The target is TrbB, the type-F conjugative transfer system pilin assembly thiol-disulfide isomerase from Enterobacterales.

Target sequence: MLTHLLTLLLLLVPSVAEAGTLDDIARLEKKKEEMPPSPPAEPAPVWFRLADGRPVNISHWQIVHFLRSDCVHCHRFNPVLKSVAQQTGLNVFVFSFDGMGDAIFPKVVPVSESVVKDFFAELPRATPTDFLINTRTLVTIPLSQGDISEEALKQRLMETFALAVELGVQ

Starting nanobody, numbered sequentially along the chain: QVQLQESGGGLVQPGGSLRLSCIASGRTDSIKDMGWFRQVPGKERTFVSGINLSSGSTYYVNSVKGRFTISRDRAKNTVYLQMNSLKPEDTAVYYCAADNNFSLYGYWGQGTQVTVSS

Co-folded model of the target and the binder:
């Protein structure tokens, strides 16, 4: 990926950054940088239907999944989560408390202290734990803790997206 | 696979009525809900109304409640949208949609134009 958030830095459009100076990157494309880049294309809508029939566009939501590689409940839950994520098109971003993944989620990011503070301020530090995050607003809503069934996870998704609608987050 | 075909669009004066139809064909036994969306050029598609095919339960956005009625004919795999008291702001392309097995509106028709103007 280009390192822009950057643009983000750029962002400033007004507010955005990356290590090293933007100097180097700007030098390469630099030859016309003063025009701000076009905004990223909006993802195609994905219409998720709530229990009462209302659709919600979920294209800006992702699942944040916390695991440990030695967690028995994670081993049972991970296939369930992957199946539901595939059915909805939701991306799964995985944090690992021990820095290791498993066969279902081999790519992980080690948990940091700041991540724990941000996500587990009001929840037990248990695995598996899952959240929905809106990638535009960074609003985070707890989705589930523990080894729950596919039907329970689907029900939680429906309830959690209904809550997002009530909170005005899209 | 499921195919959806809309019909019934047209030009009508403010205060008039139109009835849209959407016929589903193909593997229709997996469809649980059908609904209508509409799109004004340059804007995103927006939901109008939906119906559960088994129970008949309906949902409407506030801007059409009392004016639009969705209904179904299960024998014909068809849903209808009766649109009364039409206003210029109802002008749009209307799309029929159906969900798949997990609450996603994943099947779409080609759209039918509704134009409300004098």
């Amino acid at each position: 990926m280009l390192t822009h958030l950057l643009t983000l830095l750029l962002l400033l459009v007004p507010s955005v950054a990356e290590a090293g100076t933007l100097d180097d990157i700007a030098r390469l494309e630099k030859k016309k940088e003063e025009m701000p880049p076009s905004p990223p294309a909006e993802p195609a809508p994905v219409w998720f239907r709530l229990a009462d029939g209302r659709p919600v566009n979920i294209s800006h939501w992702q699942i944040v999944h916390f695991l440990r590689s030695d967690c028995v409940h994670c081993h049972r839950f991970n296939p369930v989560l992957k199946s539901v994520a595939q059915q909805t098109g939701l991306n799964v971003f995985v944090f690992s408390f021990d820095g290791m993944g498993d066969a279902i989620f081999p790519k992980v990011v080690p948990v940091s202290e700041s991540v724990v503070k941000d996500f587990f301020a009001e929840l037990p530090r248990a695995t598996p734990t899952d959240f929905l995050i809106n990638t535009r607003t960074l609003v985070t809503i707890p989705l589930s803790q523990g080894d729950i069934s596919e039907e329970a996870l689907k029900q939680r998704l429906m309830e959690t997206f209904a809550l997002a609608v009530e909170l005005g987050v899209q | 696979q499921v195919q959806l075909q809309e019909s019934g669009g047209g030009l009508v004066q403010p205060g008039g009525s139109l009835r849209l139809s959407c016929i589903a064909s193909g593997r229709t036994d997996s469809i649980k809900d059908m609904g209508w969306f509409r799109q004004v050029p340059g804007k995103e598609r927006t939901f109008v109304s939906g119906i559960n095919l088994s129970s008949g339960s309906t949902y409407y956005v506030n801007s059409v409640k009392g004016r639009f009625t969705i209904s179904r004919d299960r024998a014909k795999n068809t849903v209808y949208l009766q649109m009364n008291s039409l206003k210029p702001e109802d002008t749009a392309v209307y799309y029929c949609a159906a969900d798949n097995n997990f609450s996603l509106y994943g099947y779409w028709g080609q759209g039918t134009q509704v134009t409300v103007s004098s």

All structures and binding effects here are computed, and would need confirming by experiment.

The first variant is Asp99Ser/Tyr105Gly, in the nanobody's CDR3. Asp99 forms a salt bridge with target Arg49, while Tyr105 lies against target Trp47, Arg49 and Pro55 and shares a backbone hydrogen bond with Trp47. The pair is computed to be strongly unfavorable. No reliable binding mode emerges, plausibly because a charge pair and a broad ring disappear together.

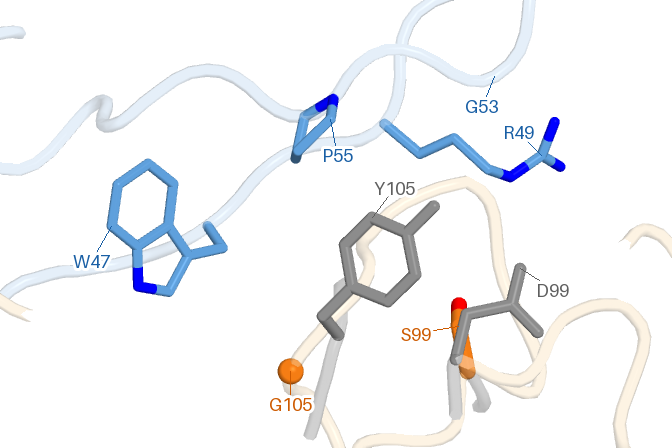
Asp99Ser/Tyr105Gly, with old side chains gray, new ones orange, and target Trp47, Arg49 and Pro55 blue. Each close-up shows one of several predicted models, with close polar atoms joined by dashes; the text follows the consensus of the predictions, so the two can differ.

Asp99Pro/Tyr105Asp replaces the same two partners of target Arg49. It comes out far behind the starting design in the prediction, with no dependable placement. Proline may distort the loop, and aspartate is a poor substitute for an aromatic surface.

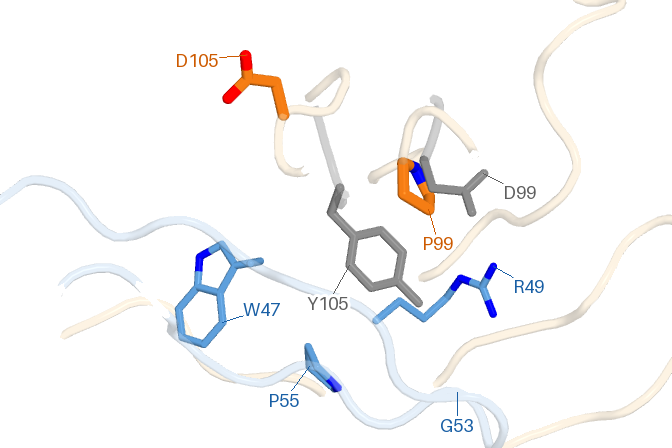
Asp99Pro/Tyr105Asp overlaid on the earlier pose, beside target Trp47 and Arg49.

Ser103Val/Leu104Ile alters two CDR3 residues that touch target Phe48; Ser103 also meets target Arg49, and Leu104 target Thr88. This variant comes out ahead in the prediction and becomes the incumbent, the design on which further replacements are made. Val103 keeps a backbone hydrogen bond to Arg49, and Ile104 adds target Val46 and Trp47 to its contacts. Both new residues are β-branched, which may suit pairing with the target's strand.

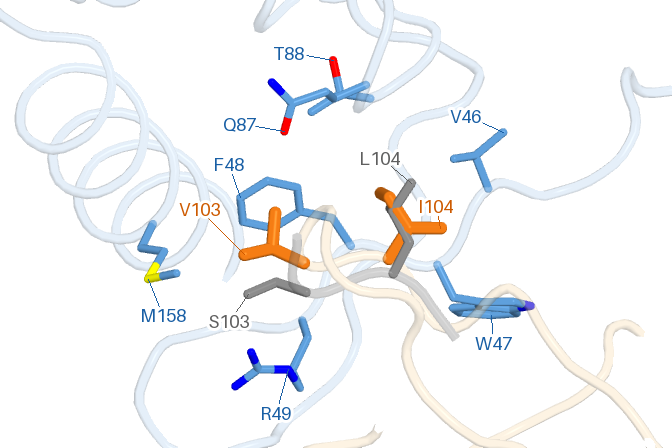
Ser103Val/Leu104Ile against target Val46, Trp47, Phe48, Arg49 and Thr88.

Asp33Glu/Asp99Glu/Asn101Phe lengthens two acids, in CDR1 and CDR3, that pair with target Arg49, and replaces an asparagine that grazes target Gln87 and Lys154. It is computed to be highly unfavorable, leaving no credible complex. A displaced charge or crowding by the new ring could be responsible.

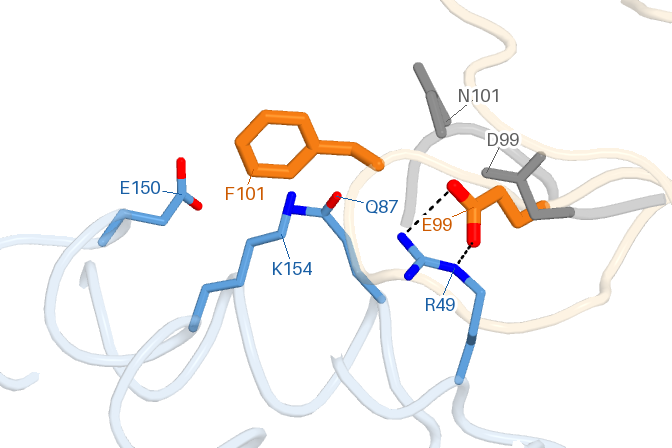
Asp99Glu and Asn101Phe near target Arg49, Gln87 and Lys154.

Tyr59Leu/Tyr105Arg removes a CDR2 ring from target Asp52 and Gly53, and the CDR3 ring from target Trp47, Arg49 and Pro55. It falls far behind in the prediction and cannot be placed reliably. The new arginine may be repelled by Arg49.

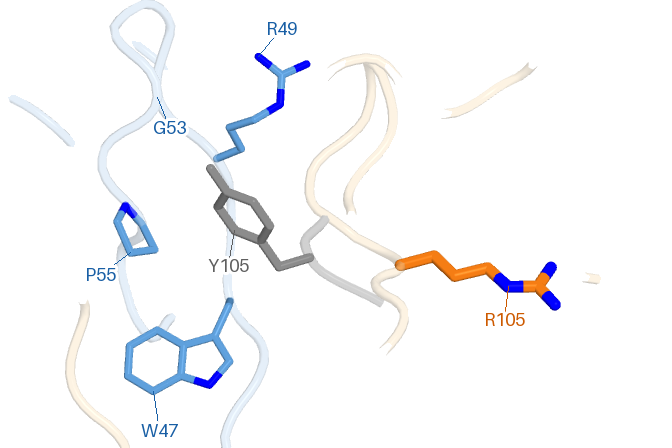
Tyr105Arg overlaid on the earlier pose, with target Trp47, Arg49 and Pro55.

Phe102Leu/Tyr105Trp trims a CDR3 side chain touching target Gln87 and enlarges the ring on target Trp47. The computed effect is strongly unfavorable, with no settled binding mode. Aromatic character alone may be insufficient at binder position 105, although Leu102 could also be the cause.

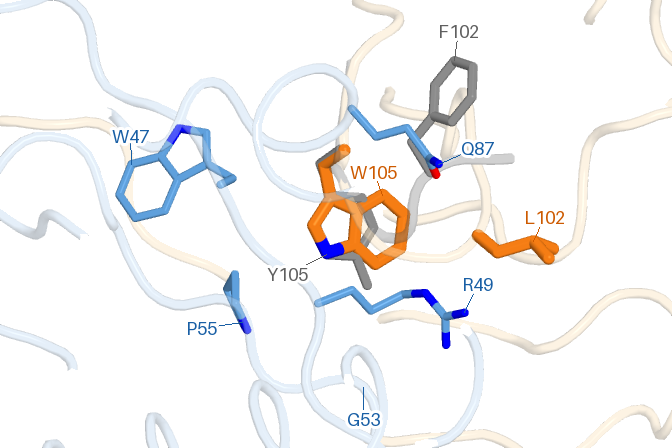
Phe102Leu/Tyr105Trp with target Trp47, Arg49 and Gln87.

Val103Gly/Ile104Gln changes the residues covering target Val46, Trp47, Phe48 and Thr88. It comes out far behind in the prediction, without a trustworthy pose. Glycine probably loosens the paired backbone, while glutamine brings an amide to a largely nonpolar patch.

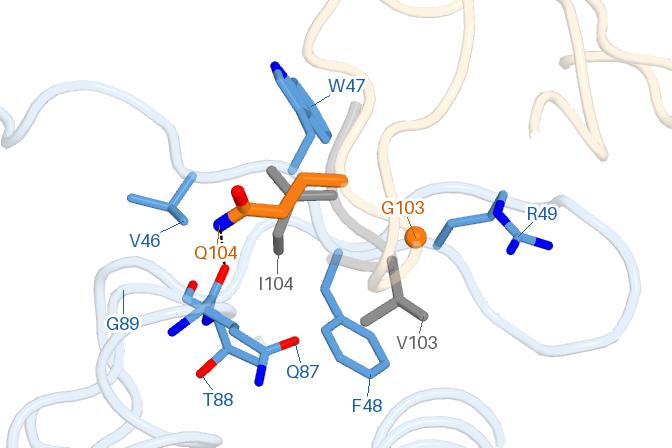
Val103Gly/Ile104Gln beside target Val46, Phe48 and Thr88.

Asp33Glu/Tyr59Thr/Val103Ser alters contacts with target Arg49, with Asp52 and Gly53, and with Phe48, respectively. It is computed to be favorable, and all three replacements enter the incumbent. Glu33 keeps the salt bridge and Ser103 the backbone pairing, while Thr59 and binder Asn100 gain hydrogen bonds to the target backbone at Asp52 and Gln87. These bonds may account for the gain.

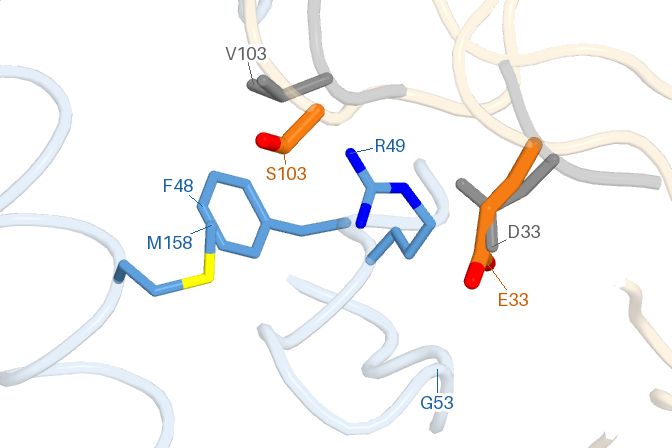
Asp33Glu and Val103Ser near target Phe48 and Arg49.

Lys32Arg/Glu33Leu concerns target Arg49, which Lys32 brushes and Glu33 holds in a salt bridge. The prediction puts it far behind, with no convincing complex. Losing the acid while keeping a positive neighbor may leave CDR1 poorly matched to Arg49, though charge need not be the whole explanation.

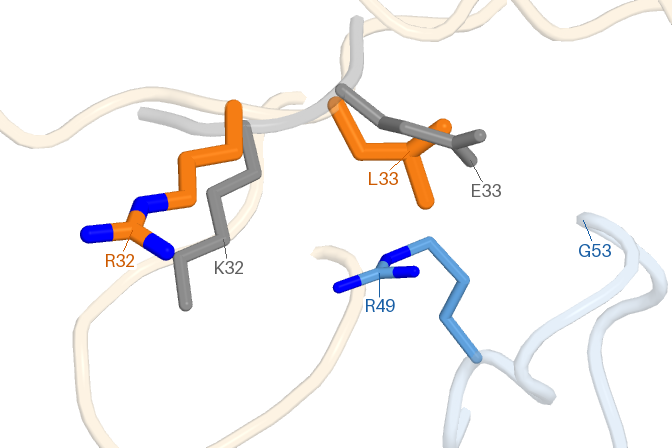
Lys32Arg/Glu33Leu overlaid on the earlier pose, by target Arg49 and Gly53.

Phe102Lys/Tyr105Asp puts charges in place of two rings. Phe102 now rests on target Val84, Gln87, Thr88, Glu150 and Lys154, and Tyr105 on target Trp47 and Arg49. The pair is computed to be very unfavorable and finds no reliable placement. Nearby opposite charges apparently cannot repay the lost packing.

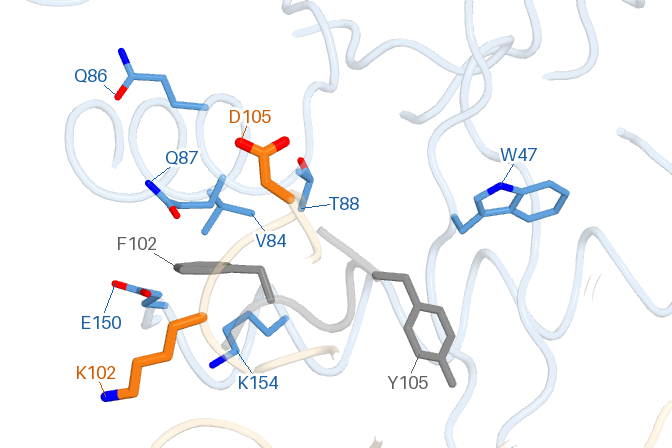
Phe102Lys/Tyr105Asp overlaid on the earlier pose, with target Trp47, Gln87, Glu150 and Lys154.

In Thr59Ser/Tyr105Lys, the outgoing threonine bonds to the backbone of target Asp52, and the tyrosine covers target Trp47 and Arg49. The variant lands far behind in the prediction, its binding mode unresolved. Since serine retains a hydroxyl, the likelier cause is exchanging a ring for a positive charge beside Arg49.

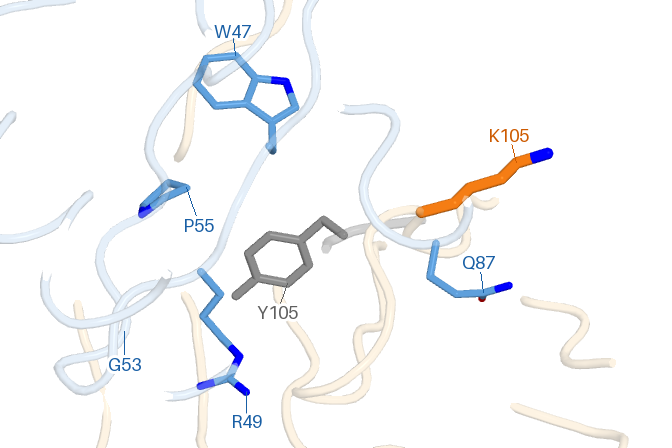
Tyr105Lys overlaid on the earlier pose, near target Trp47 and Arg49.

Thr59Ile/Phe102Gly replaces that same threonine and the ring lying on the target helices around Gln87 and Lys154. It is computed to be unfavorable, though less severely. Ile59 touches target Arg54 and the Gly102 backbone bonds to target Arg49, but binder Asp99 loses its salt bridge. A more flexible CDR3 may be rearranging at the expense of helix contact.

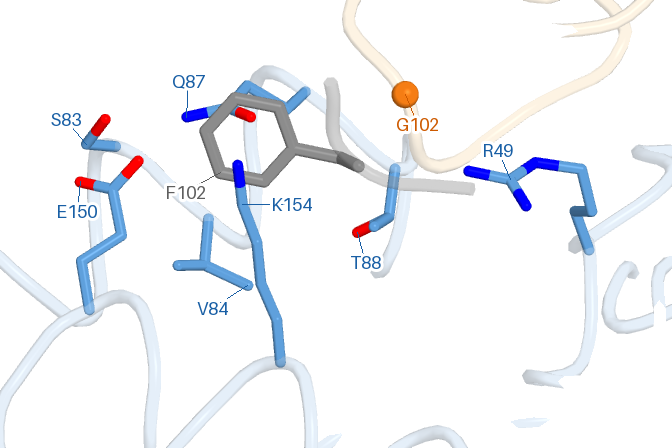
Phe102Gly with target Arg49, Val84, Gln87 and Lys154.

Lys32Tyr/Glu33Asp/Ile104Leu changes both CDR1 neighbors of target Arg49 and the side chain on target Val46, Phe48 and Thr88. It comes out far behind in the prediction, with no dependable pose. Asp33 and Leu104 were compatible with the starting interface, so suspicion falls on Tyr32, although it is not tested alone.

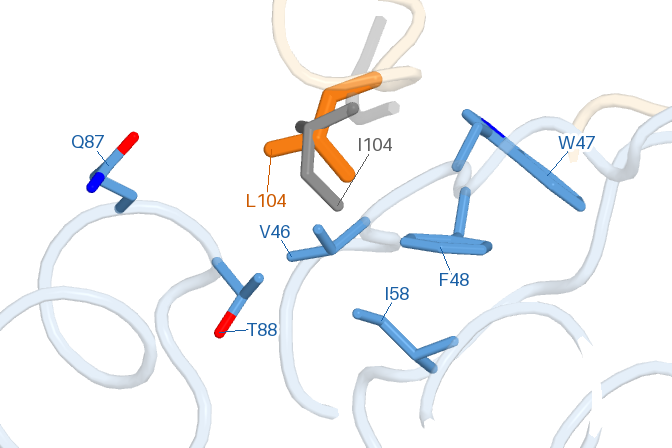
Ile104Leu among target Val46, Phe48 and Thr88.

Glu33Gln/Thr59Tyr replaces the acid paired with target Arg49 and the threonine bonded to target Asp52. The combination is computed to be favorable and becomes the incumbent. Gln33 still lies against Arg49, binder Asp99 now packs there too, and Tyr59 meets target Arg54. Packing may offset the lost polar bonds; a salt bridge from position 33 appears dispensable.

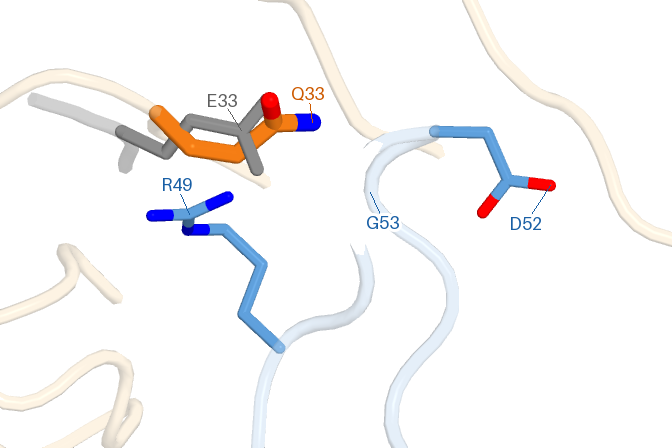
Glu33Gln beside target Arg49, Asp52 and Gly53.

Gln33His/Phe102Ser exchanges the amide on target Arg49 and the ring on target Val84, Gln87, Glu150 and Lys154. It comes out ahead in the prediction and is carried forward. His33 hydrogen-bonds to Arg49 and Ser102 to Gln87, while binder Phe47, Tyr59 and Ile104 gain contacts. Together these may compensate for the missing phenyl ring.

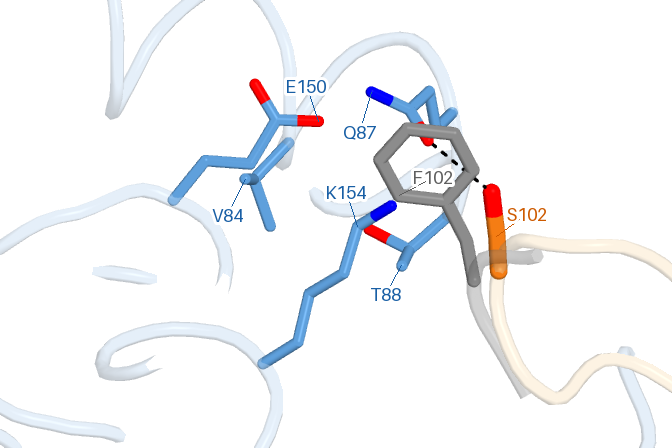
Phe102Ser facing target Val84, Gln87, Glu150 and Lys154.

Tyr59Gln/Ser102Leu takes away the ring on target Asp52 and Arg54 and the hydroxyl bonded to target Gln87. It is computed to be strongly unfavorable. Gln59 retains only Arg54, and Leu102 touches target Gln87, Thr88 and Lys154. This nonpolar contact seemingly cannot make up for the lost ring and hydrogen bond.

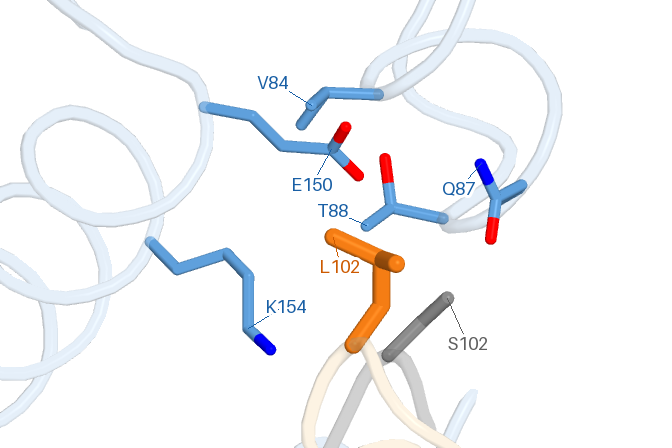
Ser102Leu near target Gln87, Thr88 and Lys154.

His33Gln/Ser102Thr replaces hydrogen-bond partners of target Arg49 and Gln87. The prediction places it far behind the incumbent. Both new residues touch those partners without bonding to them, and binder Ser103 loses a hydrogen bond to Arg49. These losses may explain why such modest replacements cost so much.

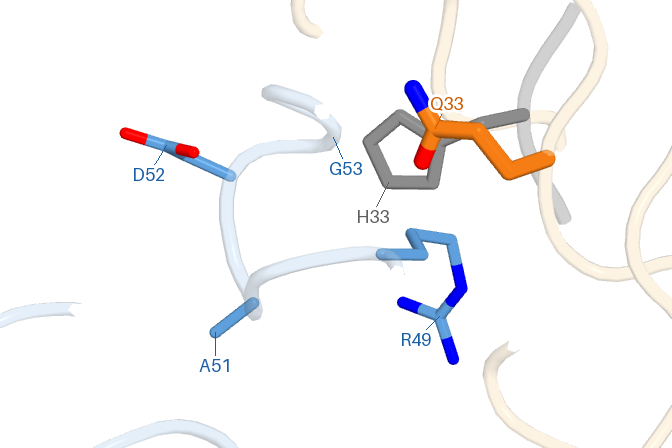
His33Gln by target Arg49, Asp52 and Gly53.

His33Trp/Ser102Tyr puts large rings at the same contacts with target Arg49 and Gln87. It is computed to be favorable and becomes the incumbent. Trp33 spreads over target Arg49, Asp52 and Gly53. Tyr102 lies against target Val84, Gln87, Glu150 and Lys154 and hydrogen-bonds to Glu150, plausibly combining the reach of phenylalanine with the polarity of serine.

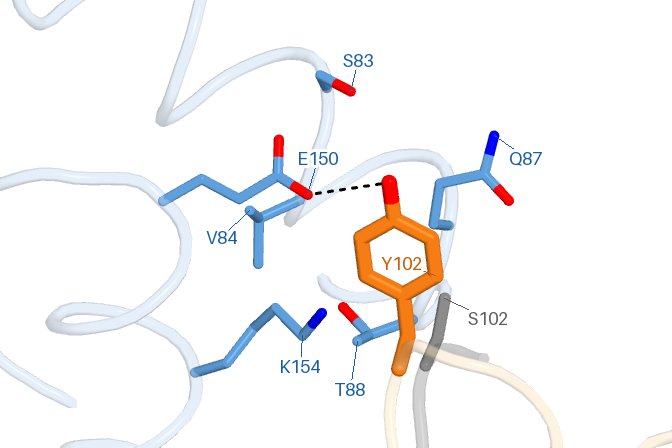
Ser102Tyr among target Val84, Gln87, Glu150 and Lys154.

This design is the best overall and comes out far ahead of the start in the prediction, differing from it by Asp33Trp/Phe102Tyr/Leu104Ile.

Final sequence: QVQLQESGGGLVQPGGSLRLSCIASGRTDSIKWMGWFRQVPGKERTFVSGINLSSGSTYYVNSVKGRFTISRDRAKNTVYLQMNSLKPEDTAVYYCAADNNYSIYGYWGQGTQVTVSS

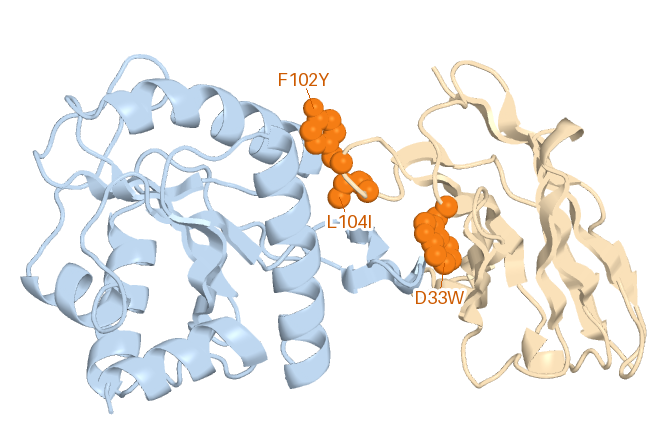
The final complex, with the target pale blue, the nanobody pale orange, and side chains that differ from the start as orange spheres.

The predictions favor a binder whose CDR3 backbone pairs with the target's Trp47–Arg49 strand through positions 103 and 105. Serine or valine serves at 103, isoleucine at 104 covers target Val46 and Phe48, Tyr105 lies on Trp47, and Asp99 answers the charge of Arg49. Binder framework residues Phe37, Phe47 and Trp108 add aromatic packing around target Trp47 and Pro55.

Around this core, the predictions favor tryptophan at binder position 33 against target Arg49, together with tyrosine at 102 against the helices; histidine and serine offer a hydrogen-bonding alternative. Tyrosine at 59 suits the target's Asp52–Arg54 stretch, where threonine is also accommodated.

They disfavor variants that replace binder Tyr105, Asp99 or Lys32, put glycine into the contacting part of CDR3, or place leucine at 102. Because every variant combines replacements, these preferences for individual positions remain inferences.